The target is a PqqD family protein from Rothia kristinae.

Target sequence: MSTEHASEEVPLPPFRVSPRTAWVDSRAQAQLCYVARPPEVGPQTLTGPGRALWLSWADGEPFDAGVRRLAREYGAPVQTVAADAEALARQLLDLGLLEPLGEPEMPGRD

Starting minibinder sequence: MIKLDLKKLLGLSKKELIKEIKKLVKKYNLEKKNKNIKKQIKRLEKVDDDKLGKEFIIFKYSFLVLMVNQENGINVDPEDIYKEFQEEIKKQ

Predicted starting complex, target first:
Amino acid sequence: MSTEHASEEVPLPPFRVSPRTAWVDSRAQAQLCYVARPPEVGPQTLTGPGRALWLSWADGEPFDAGVRRLAREYGAPVQTVAADAEALARQLLDLGLLEPLGEPEMPGRD
Amino acid sequence: MIKLDLKKLLGLSKKELIKEIKKLVKKYNLEKKNKNIKKQIKRLEKVDDDKLGKEFIIFKYSFLVLMVNQENGINVDPEDIYKEFQEEIKKQ
Repeated sequence: MSTEHASEEVPLPPFRVSPRTAWVDSRAQAQLCYVARPPEVGPQTLTGPGRALWLSWADGEPFDAGVRRLAREYGAPVQTVAADAEALARQLLDLGLLEPLGEPEMPGRD
Repeated sequence: MIKLDLKKLLGLSKKELIKEIKKLVKKYNLEKKNKNIKKQIKRLEKVDDDKLGKEFIIFKYSFLVLMVNQENGINVDPEDIYKEFQEEIKKQ
């Protein structure tokens, strides 16, 4: 039985990298992604697992498949990678760098 | 080192901006280094030809410049680029 909490435990919606997000993946020595959504959201720098997750989502890899792949790559428990991925996805959704699929956008959001 | 001339970029059309991006990508062979760049360039044609769309494209160009400079050992904080961009927009 699934129970939804009306406040702080909103389920993670299906999402995509927003078409308004400017980003680049640098393969230089640091290996990082710069992501921003001008003019509202300044640059974020994603490294390590955060970079890998961003690239997974930008390529359209299904969330669960990407989590399992990265868990294998890093030698980490799937549950741990899933929790970290969900936390990052929520943060990026709040910033508007990721956007929900099929969810209406409310006007006047400042 | 590639220097950003944000004032010049703000004066360009969408079409001219995309041409500058393609030139940068070709010159530094960026598609070989990152497959996502090819998709991103293709999507630029679909960006609205308005103020916000042009600003998005200029910022994309700036990120590509940062990537090229970093590969040559020249690190610029992207926050500084963002602040400079915001200041230049206000002058327009």

Every structure and binding effect described here is computed, not measured.

## Design 1: Leu52

Would tyrosine in place of the binder's Leu52 hurt its grip on the target?

No, it is predicted to improve it. In helix 4, the leucine only grazes target Pro39, and the tyrosine only grazes target Pro19. Other contacts disappear, including a hydrogen bond from binder Lys60 to the backbone of target Trp23, so the contacts do not explain the gain. This design becomes the reference, the best so far, on which new mutations are made and judged.

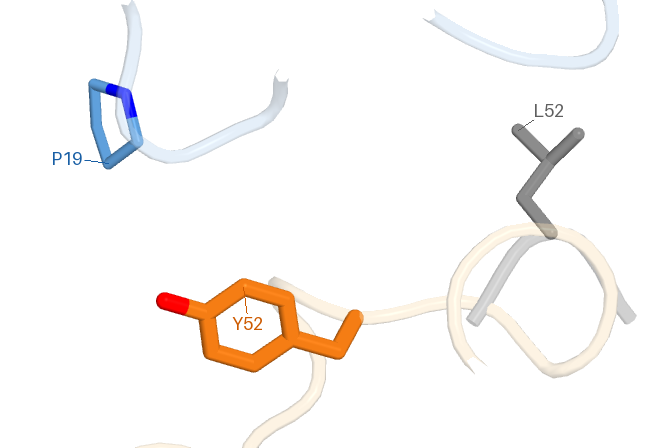
Tyrosine (orange) in place of binder Leu52 (gray) near target Pro19 (blue), with the old binder laid onto the new pose. Each close-up shows one of several predicted models, with close polar atoms joined by dashes; only those that persist from model to model count as bonds in the text.

## Design 2: Phe63 and Met67

May I ask whether tryptophan in place of binder Phe63, with threonine in place of Met67, is bad news for binding?

Yes, the prediction is very bad news. In the reference, these helix 4 residues cover the target's strands: Phe63 lies against target Ala22 to Val24, Tyr34 to Ala36 and Pro43, and Met67 against target Val24 and Ser26. The variant cannot be placed reliably. Tryptophan may be too bulky or threonine too short, but their effects cannot be separated.

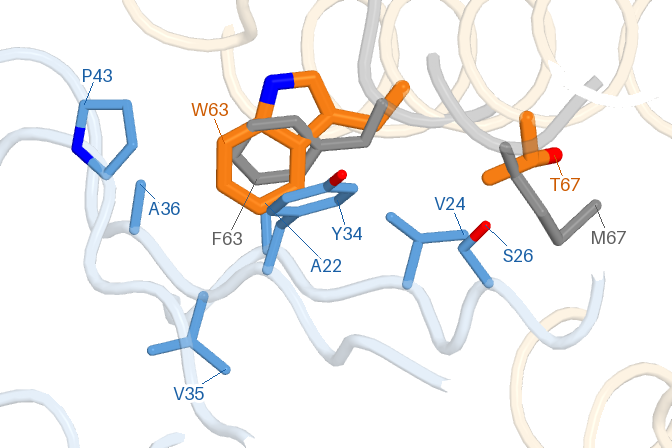
Tryptophan and threonine in place of binder Phe63 and Met67, with target Val24, Ser26 and Tyr34.

## Design 3: Glu55 and Asn75

Do tyrosine in place of binder Glu55 and aspartate in place of Asn75 compromise binding?

They don't; they strengthen predicted binding. In helix 4, the glutamate rests on target Pro38, while the tyrosine also covers Pro39, and aromatic rings generally sit well on prolines. The loop aspartate makes no lasting contact, where asparagine brushes target Ala30. Binder Lys60 also regains its hydrogen bond. Neither mutation is tested alone, and both enter the reference.

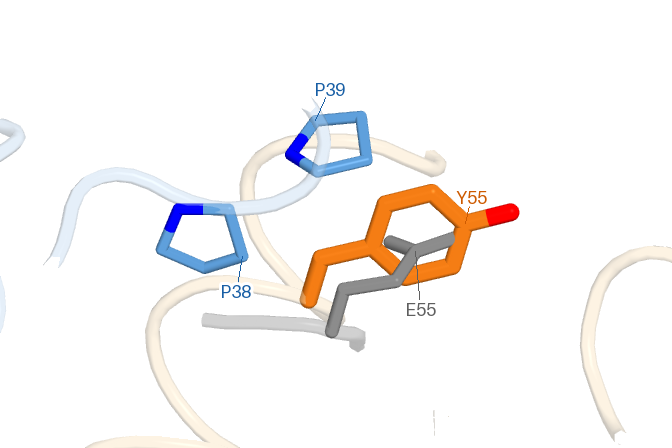
Tyrosine in place of binder Glu55, with target Pro38 and Pro39.

## Design 4: Asn36, Phe63, Leu66 and Tyr82

Could you advise whether arginine in place of binder Asn36, methionine in place of Phe63, isoleucine in place of Leu66 and arginine in place of Tyr82 weaken or strengthen the grip?

They weaken the modelled grip greatly. Binder Arg36 forms a salt bridge with target Asp59 but approaches the like charge of target Arg27. Isoleucine stays on target Tyr34, while methionine gives up target Val35 and Pro43. Binder Arg82 loses tyrosine's packing on target Pro39 and Pro43 and its hydrogen bond to the Pro39 backbone. Losing the aromatic rings plausibly outweighs the salt bridge.

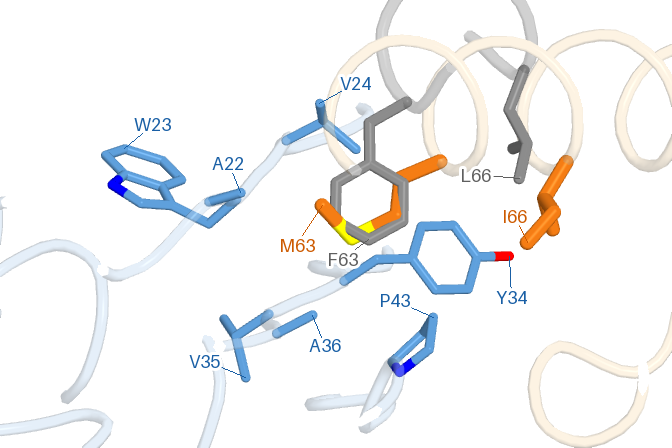
Methionine and isoleucine in place of binder Phe63 and Leu66, with target Tyr34, Val35 and Pro43.

## Design 5: Phe63

Tighter or looser binding with valine in place of binder Phe63?

Far looser, by prediction, and no dependable complex emerges. This mutation isolates the position. Valine is hydrophobic too, but probably too short to span the target surface from Trp23 to Tyr34 and Pro43 as the ring does.

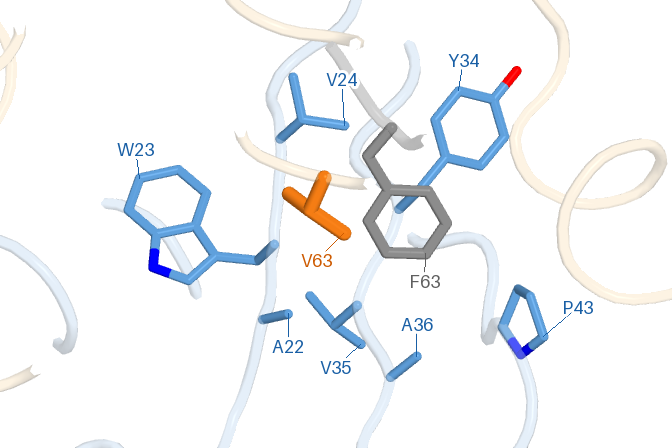
Valine in place of binder Phe63, with target Trp23, Tyr34 and Pro43.

## Design 6: Phe59, Lys60, Leu66 and Gln70

How is the favorability of binding affected by methionine in place of binder Phe59, valine in place of Lys60, isoleucine in place of Leu66 and glutamate in place of Gln70?

It is computed to go down. Along helix 4, methionine and valine both reach target Ala22, and isoleucine keeps target Tyr34. However, valine loses lysine's hydrogen bond to the target's Trp23 backbone, and glutamate loses glutamine's bonds to target Ser26 and Tyr34. These polar losses may together outweigh the added packing.

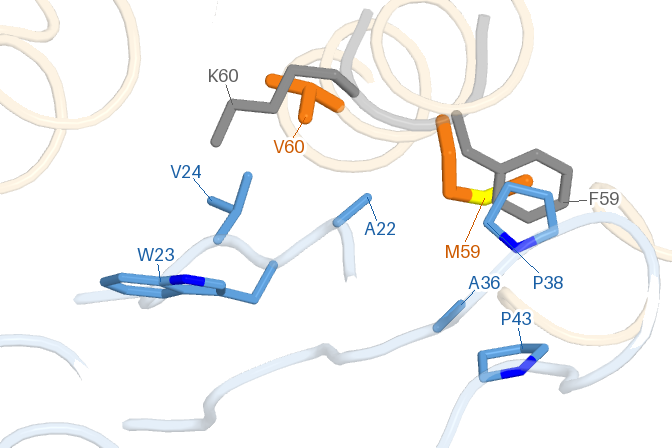
Methionine and valine in place of binder Phe59 and Lys60, with target Ala22, Trp23 and Pro38.

## Design 7: Asp48

Would tyrosine in place of the binder's Asp48 hurt its grip?

Yes, it is expected to weaken binding. Neither side chain holds the target steadily from this loop, and the small packing shifts elsewhere offer no clear explanation. Removing a negative charge near target Arg20 is one possible cause.

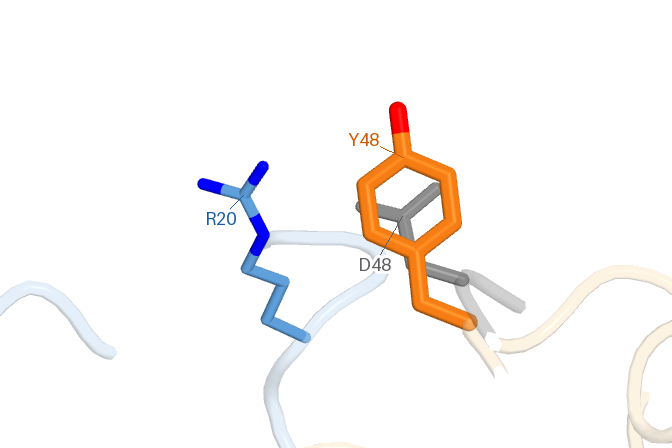
Tyrosine in place of binder Asp48, with target Arg20.

## Design 8: Lys60 and Met67

If you don't mind my asking, is proline in place of binder Lys60, with histidine in place of Met67, bad news for binding?

Yes, very bad news in the model, which finds no convincing bound arrangement. The mutations remove the lysine bonded to target Trp23 and the methionine lying on target Val24 and Ser26. Proline may distort helix 4, and the more polar histidine may suit Val24 poorly; either could be responsible.

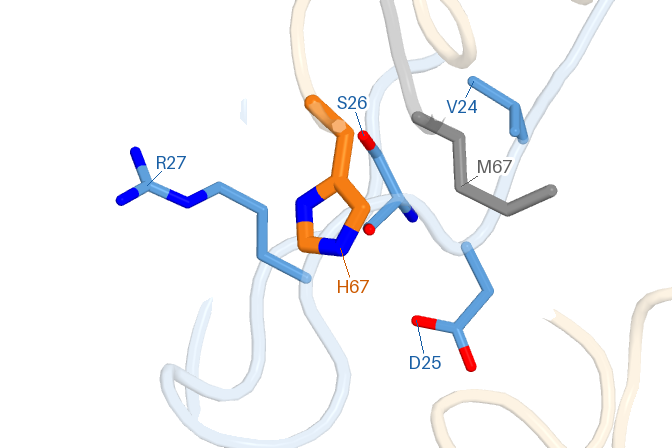
Histidine in place of binder Met67, with target Val24 to Arg27.

## Design 9: Phe85

Does leucine in place of binder Phe85 compromise binding?

Yes, predicted binding is severely compromised. From helix 5, phenylalanine leans on target Pro38 and Pro39, whereas leucine keeps no stable contact. This proline loop seems to need the reach and flat face of a ring.

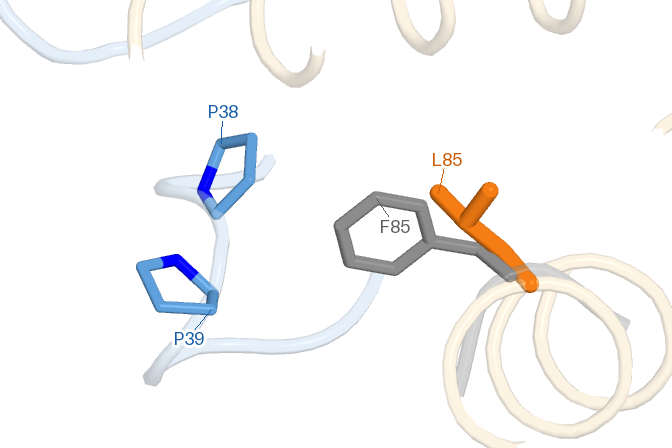
Leucine in place of binder Phe85, with target Pro38 and Pro39.

## Design 10: Asn36

Could you tell me whether histidine in place of binder Asn36 weakens or strengthens the grip?

It strengthens the predicted grip. Like asparagine, this helix 3 histidine rests against target Trp23, but it adds a hydrogen bond to target Asp59. A ring that can both pack and donate a hydrogen bond likely suits these aromatic and acidic neighbors. The mutation joins the reference.

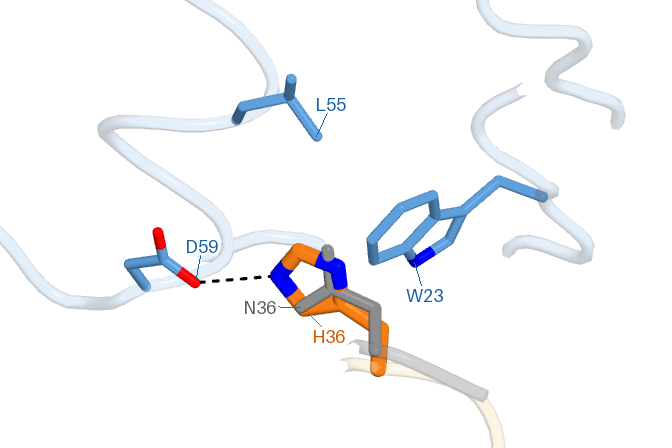
Histidine in place of binder Asn36, with target Trp23, Leu55 and Asp59.

## Design 11: Gln40 and Phe59

Tighter or looser binding with histidine in place of binder Gln40 and methionine in place of Phe59?

Much looser, the model suggests. In helix 3, glutamine only skims target Trp23, while histidine packs against it and bonds to its backbone. Methionine keeps target Pro38 and adds Ala22. Elsewhere, binder Lys60 leaves target Val24 and binder Phe85 leaves target Pro39, but these mixed changes hardly explain so large a drop.

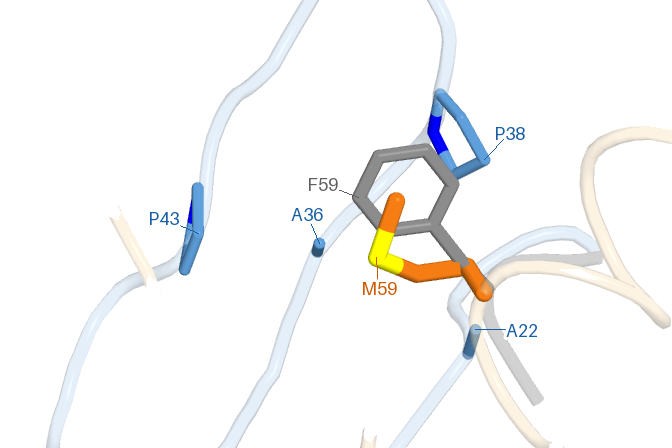
Methionine in place of binder Phe59, with target Ala22, Ala36 and Pro38.

## Design 12: Gln40, Lys60, Leu66 and Gln70

How does the favorability of binding respond to histidine in place of binder Gln40, leucine in place of Lys60, isoleucine in place of Leu66 and glutamate in place of Gln70?

It is predicted to go up. Leucine gives up the hydrogen bond to the target's Trp23 backbone, but histidine supplies one, perhaps compensating. Isoleucine stays on target Tyr34, and glutamate bonds to both target Ser26 and Tyr34, where the reference's glutamine bonds only to Ser26. The target backbone also gains bonds at Ala58 from binder Lys39, and at Pro19 and Thr21 from binder Arg43. No single mutation can claim the gain, and all four enter the reference.

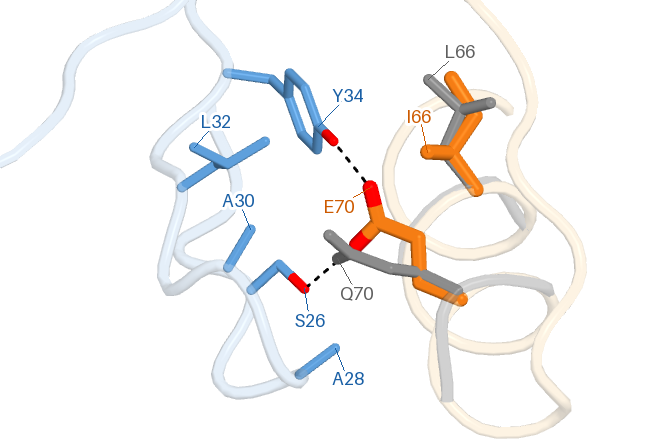
Glutamate and isoleucine in place of binder Gln70 and Leu66, with target Ser26 and Tyr34.

## Design 13: Leu64

Would proline in place of the binder's Leu64 hurt its grip?

Yes, it would sharply weaken modelled binding. Leucine sits against target Val24, while the variant has no trustworthy placement. Proline lacks the backbone hydrogen that a helix needs, so it probably disrupts helix 4 right beside binder Phe63.

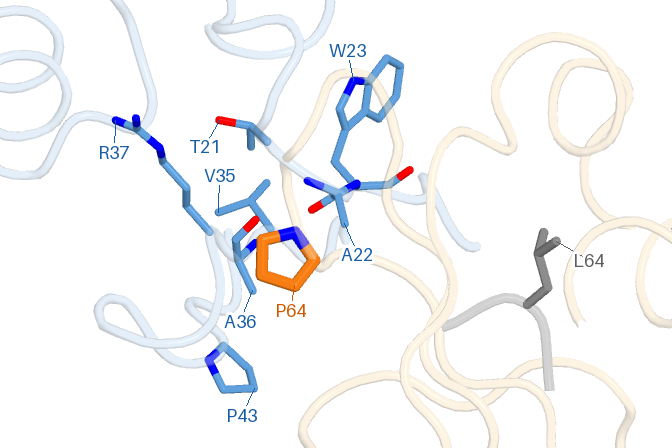
Proline in place of binder Leu64, laid onto the earlier design's pose, with target Ala22, Trp23 and Ala36.

## Design 14: Phe63, Glu70, Glu71 and Ile89

May I ask whether alanines in place of binder Phe63 and Glu70, glutamine in place of Glu71 and methionine in place of Ile89 are bad news for binding?

Yes, the predicted loss is large, and the complex becomes uncertain. The alanines remove the central ring and the group that bonds to target Ser26 and Tyr34. Binder Glu71 and Ile89 only brush the target in the reference. Design 5 makes the missing ring a likely cause, though it is not isolated here.

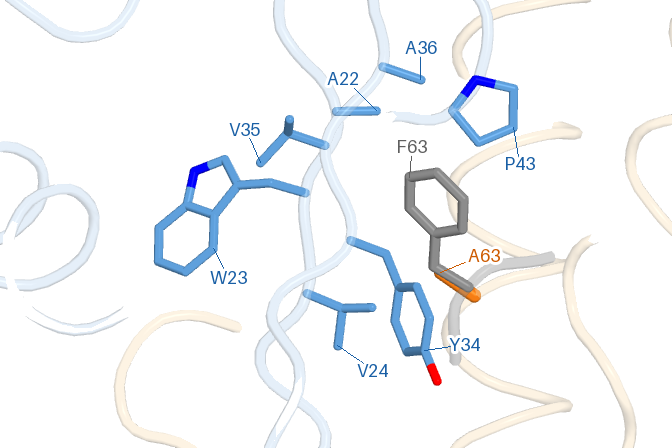
Alanine in place of binder Phe63, with target Trp23, Tyr34 and Pro43.

## Design 15: Gln86

Does isoleucine in place of binder Gln86 compromise binding?

No, predicted binding is about the same. This helix 5 glutamine has no regular target partner, and isoleucine merely grazes target Pro39, probably too lightly to matter. The reference keeps glutamine.

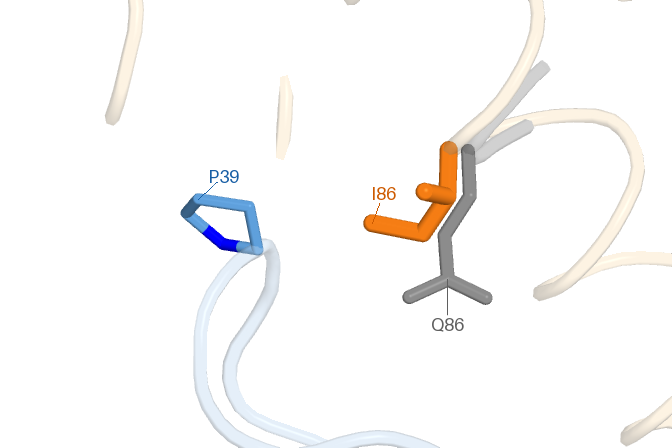
Isoleucine in place of binder Gln86, with target Pro39.

## Design 16: Val25 and Phe59

Could you advise whether isoleucine in place of binder Val25 and methionine in place of Phe59 weaken or strengthen the grip?

Neither; the computed grip is essentially unchanged. Position 25, in helix 2, stays off the interface. Methionine adds target Ala22 and Ala36 to Pro38, while binder His36 loses its bond to target Asp59 and binder Phe85 leaves target Pro39. Gains and losses may cancel, and neither mutation is kept.

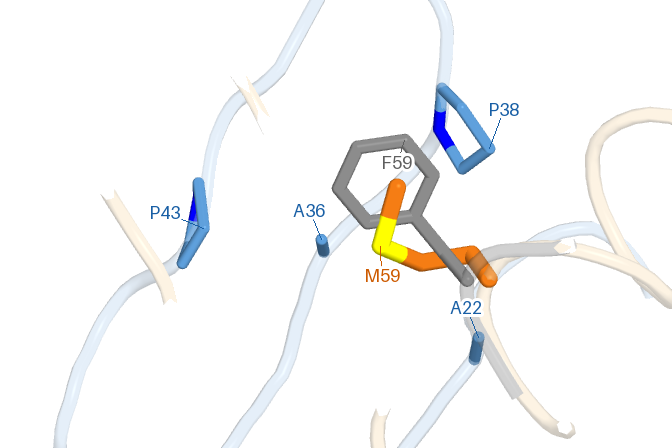
Methionine in place of binder Phe59, with target Ala22, Ala36 and Pro38.

## Design 17: Arg43 and Phe59

Tighter or looser binding with valine in place of binder Arg43 and leucine in place of Phe59?

Far looser is the prediction. From helix 3, arginine bonds to the target backbone at Pro19 and Thr21, which valine's side chain cannot do. Leucine keeps target Pro38 and adds Ala22, but binder Phe63, Leu64 and Phe85 all lose some packing. Either mutation may contribute.

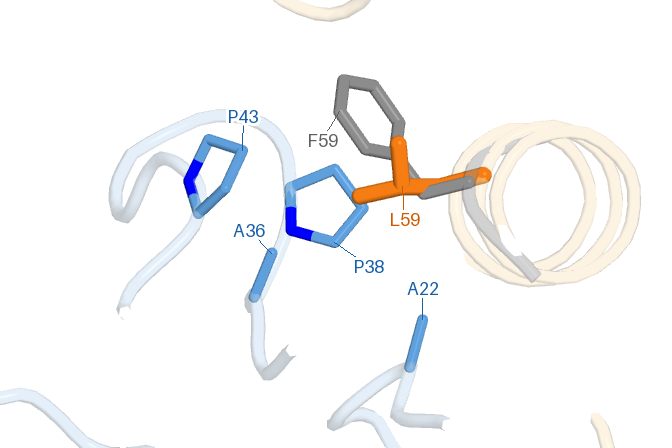
Leucine in place of binder Phe59, with target Ala22 and Pro38.

## Design 18: Asp50

How is the favorability of binding affected by histidine in place of binder Asp50?

It is practically unaffected in the model. The loop aspartate makes only glancing contact with target Arg20, so little seems lost when histidine holds none. The reference stands.

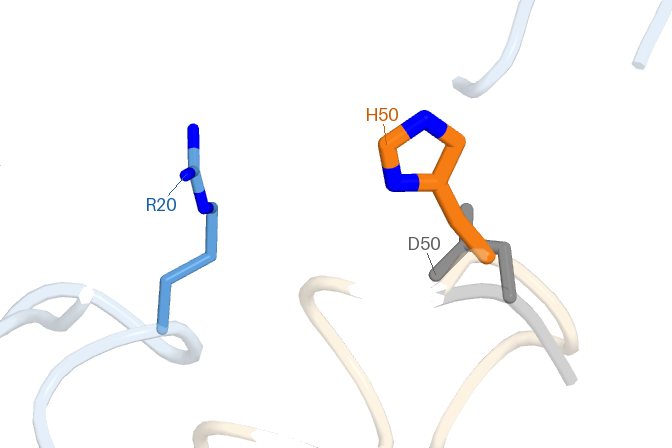
Histidine in place of binder Asp50, with target Arg20.

## Design 19: Ile37

Would serine in place of the binder's Ile37 hurt its grip?

No, binding is expected to hold steady. Neither residue at this helix 3 position engages the target consistently, which probably explains the tolerance. The mutation is not carried forward.

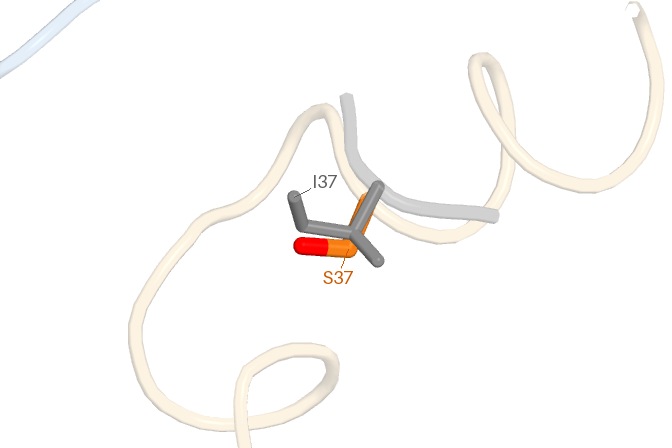
Serine in place of binder Ile37, with no target residue close enough to draw.

## What the target wants

Design 12 is the best overall, with predicted binding far better than the start's. Relative to the starting binder it carries His36, His40, Tyr52, Tyr55, Leu60, Ile66, Glu70 and Asp75.

Final sequence: MIKLDLKKLLGLSKKELIKEIKKLVKKYNLEKKNKHIKKHIKRLEKVDDDKYGKYFIIFLYSFLVIMVNEENGIDVDPEDIYKEFQEEIKKQ

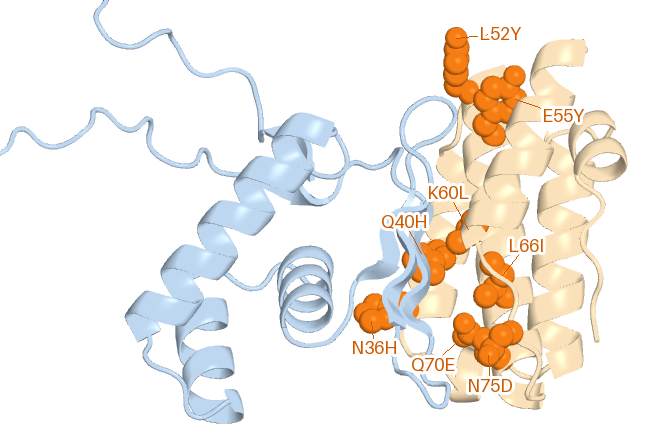
The whole final complex, with the target pale blue, the binder pale orange and side chains that differ from the start as orange spheres.

The predictions favor phenylalanine at binder position 63, spread across the target's strands and flanked by hydrophobic side chains at 64, 66 and 67. They also favor aromatic rings around target Pro38 and Pro39. The evidence is direct for binder Phe85, while that for Tyr55 and Tyr82 comes from combined mutations.

Around this core, the predictions favor hydrogen bonds, most clearly from binder His36 to target Asp59. Combined mutations also support binder His40 and Arg43 against the target backbone, and binder Glu70 against target Ser26 and Tyr34. Aspartate is preferred to tyrosine at binder position 48, where it forms a salt bridge with target Arg20 in the final model.

Binder positions 37, 50 and 86 tolerate the mutations tried. The changes to avoid, by these predictions, are replacing binder Phe63, removing the ring of Phe85 and putting proline into helix 4.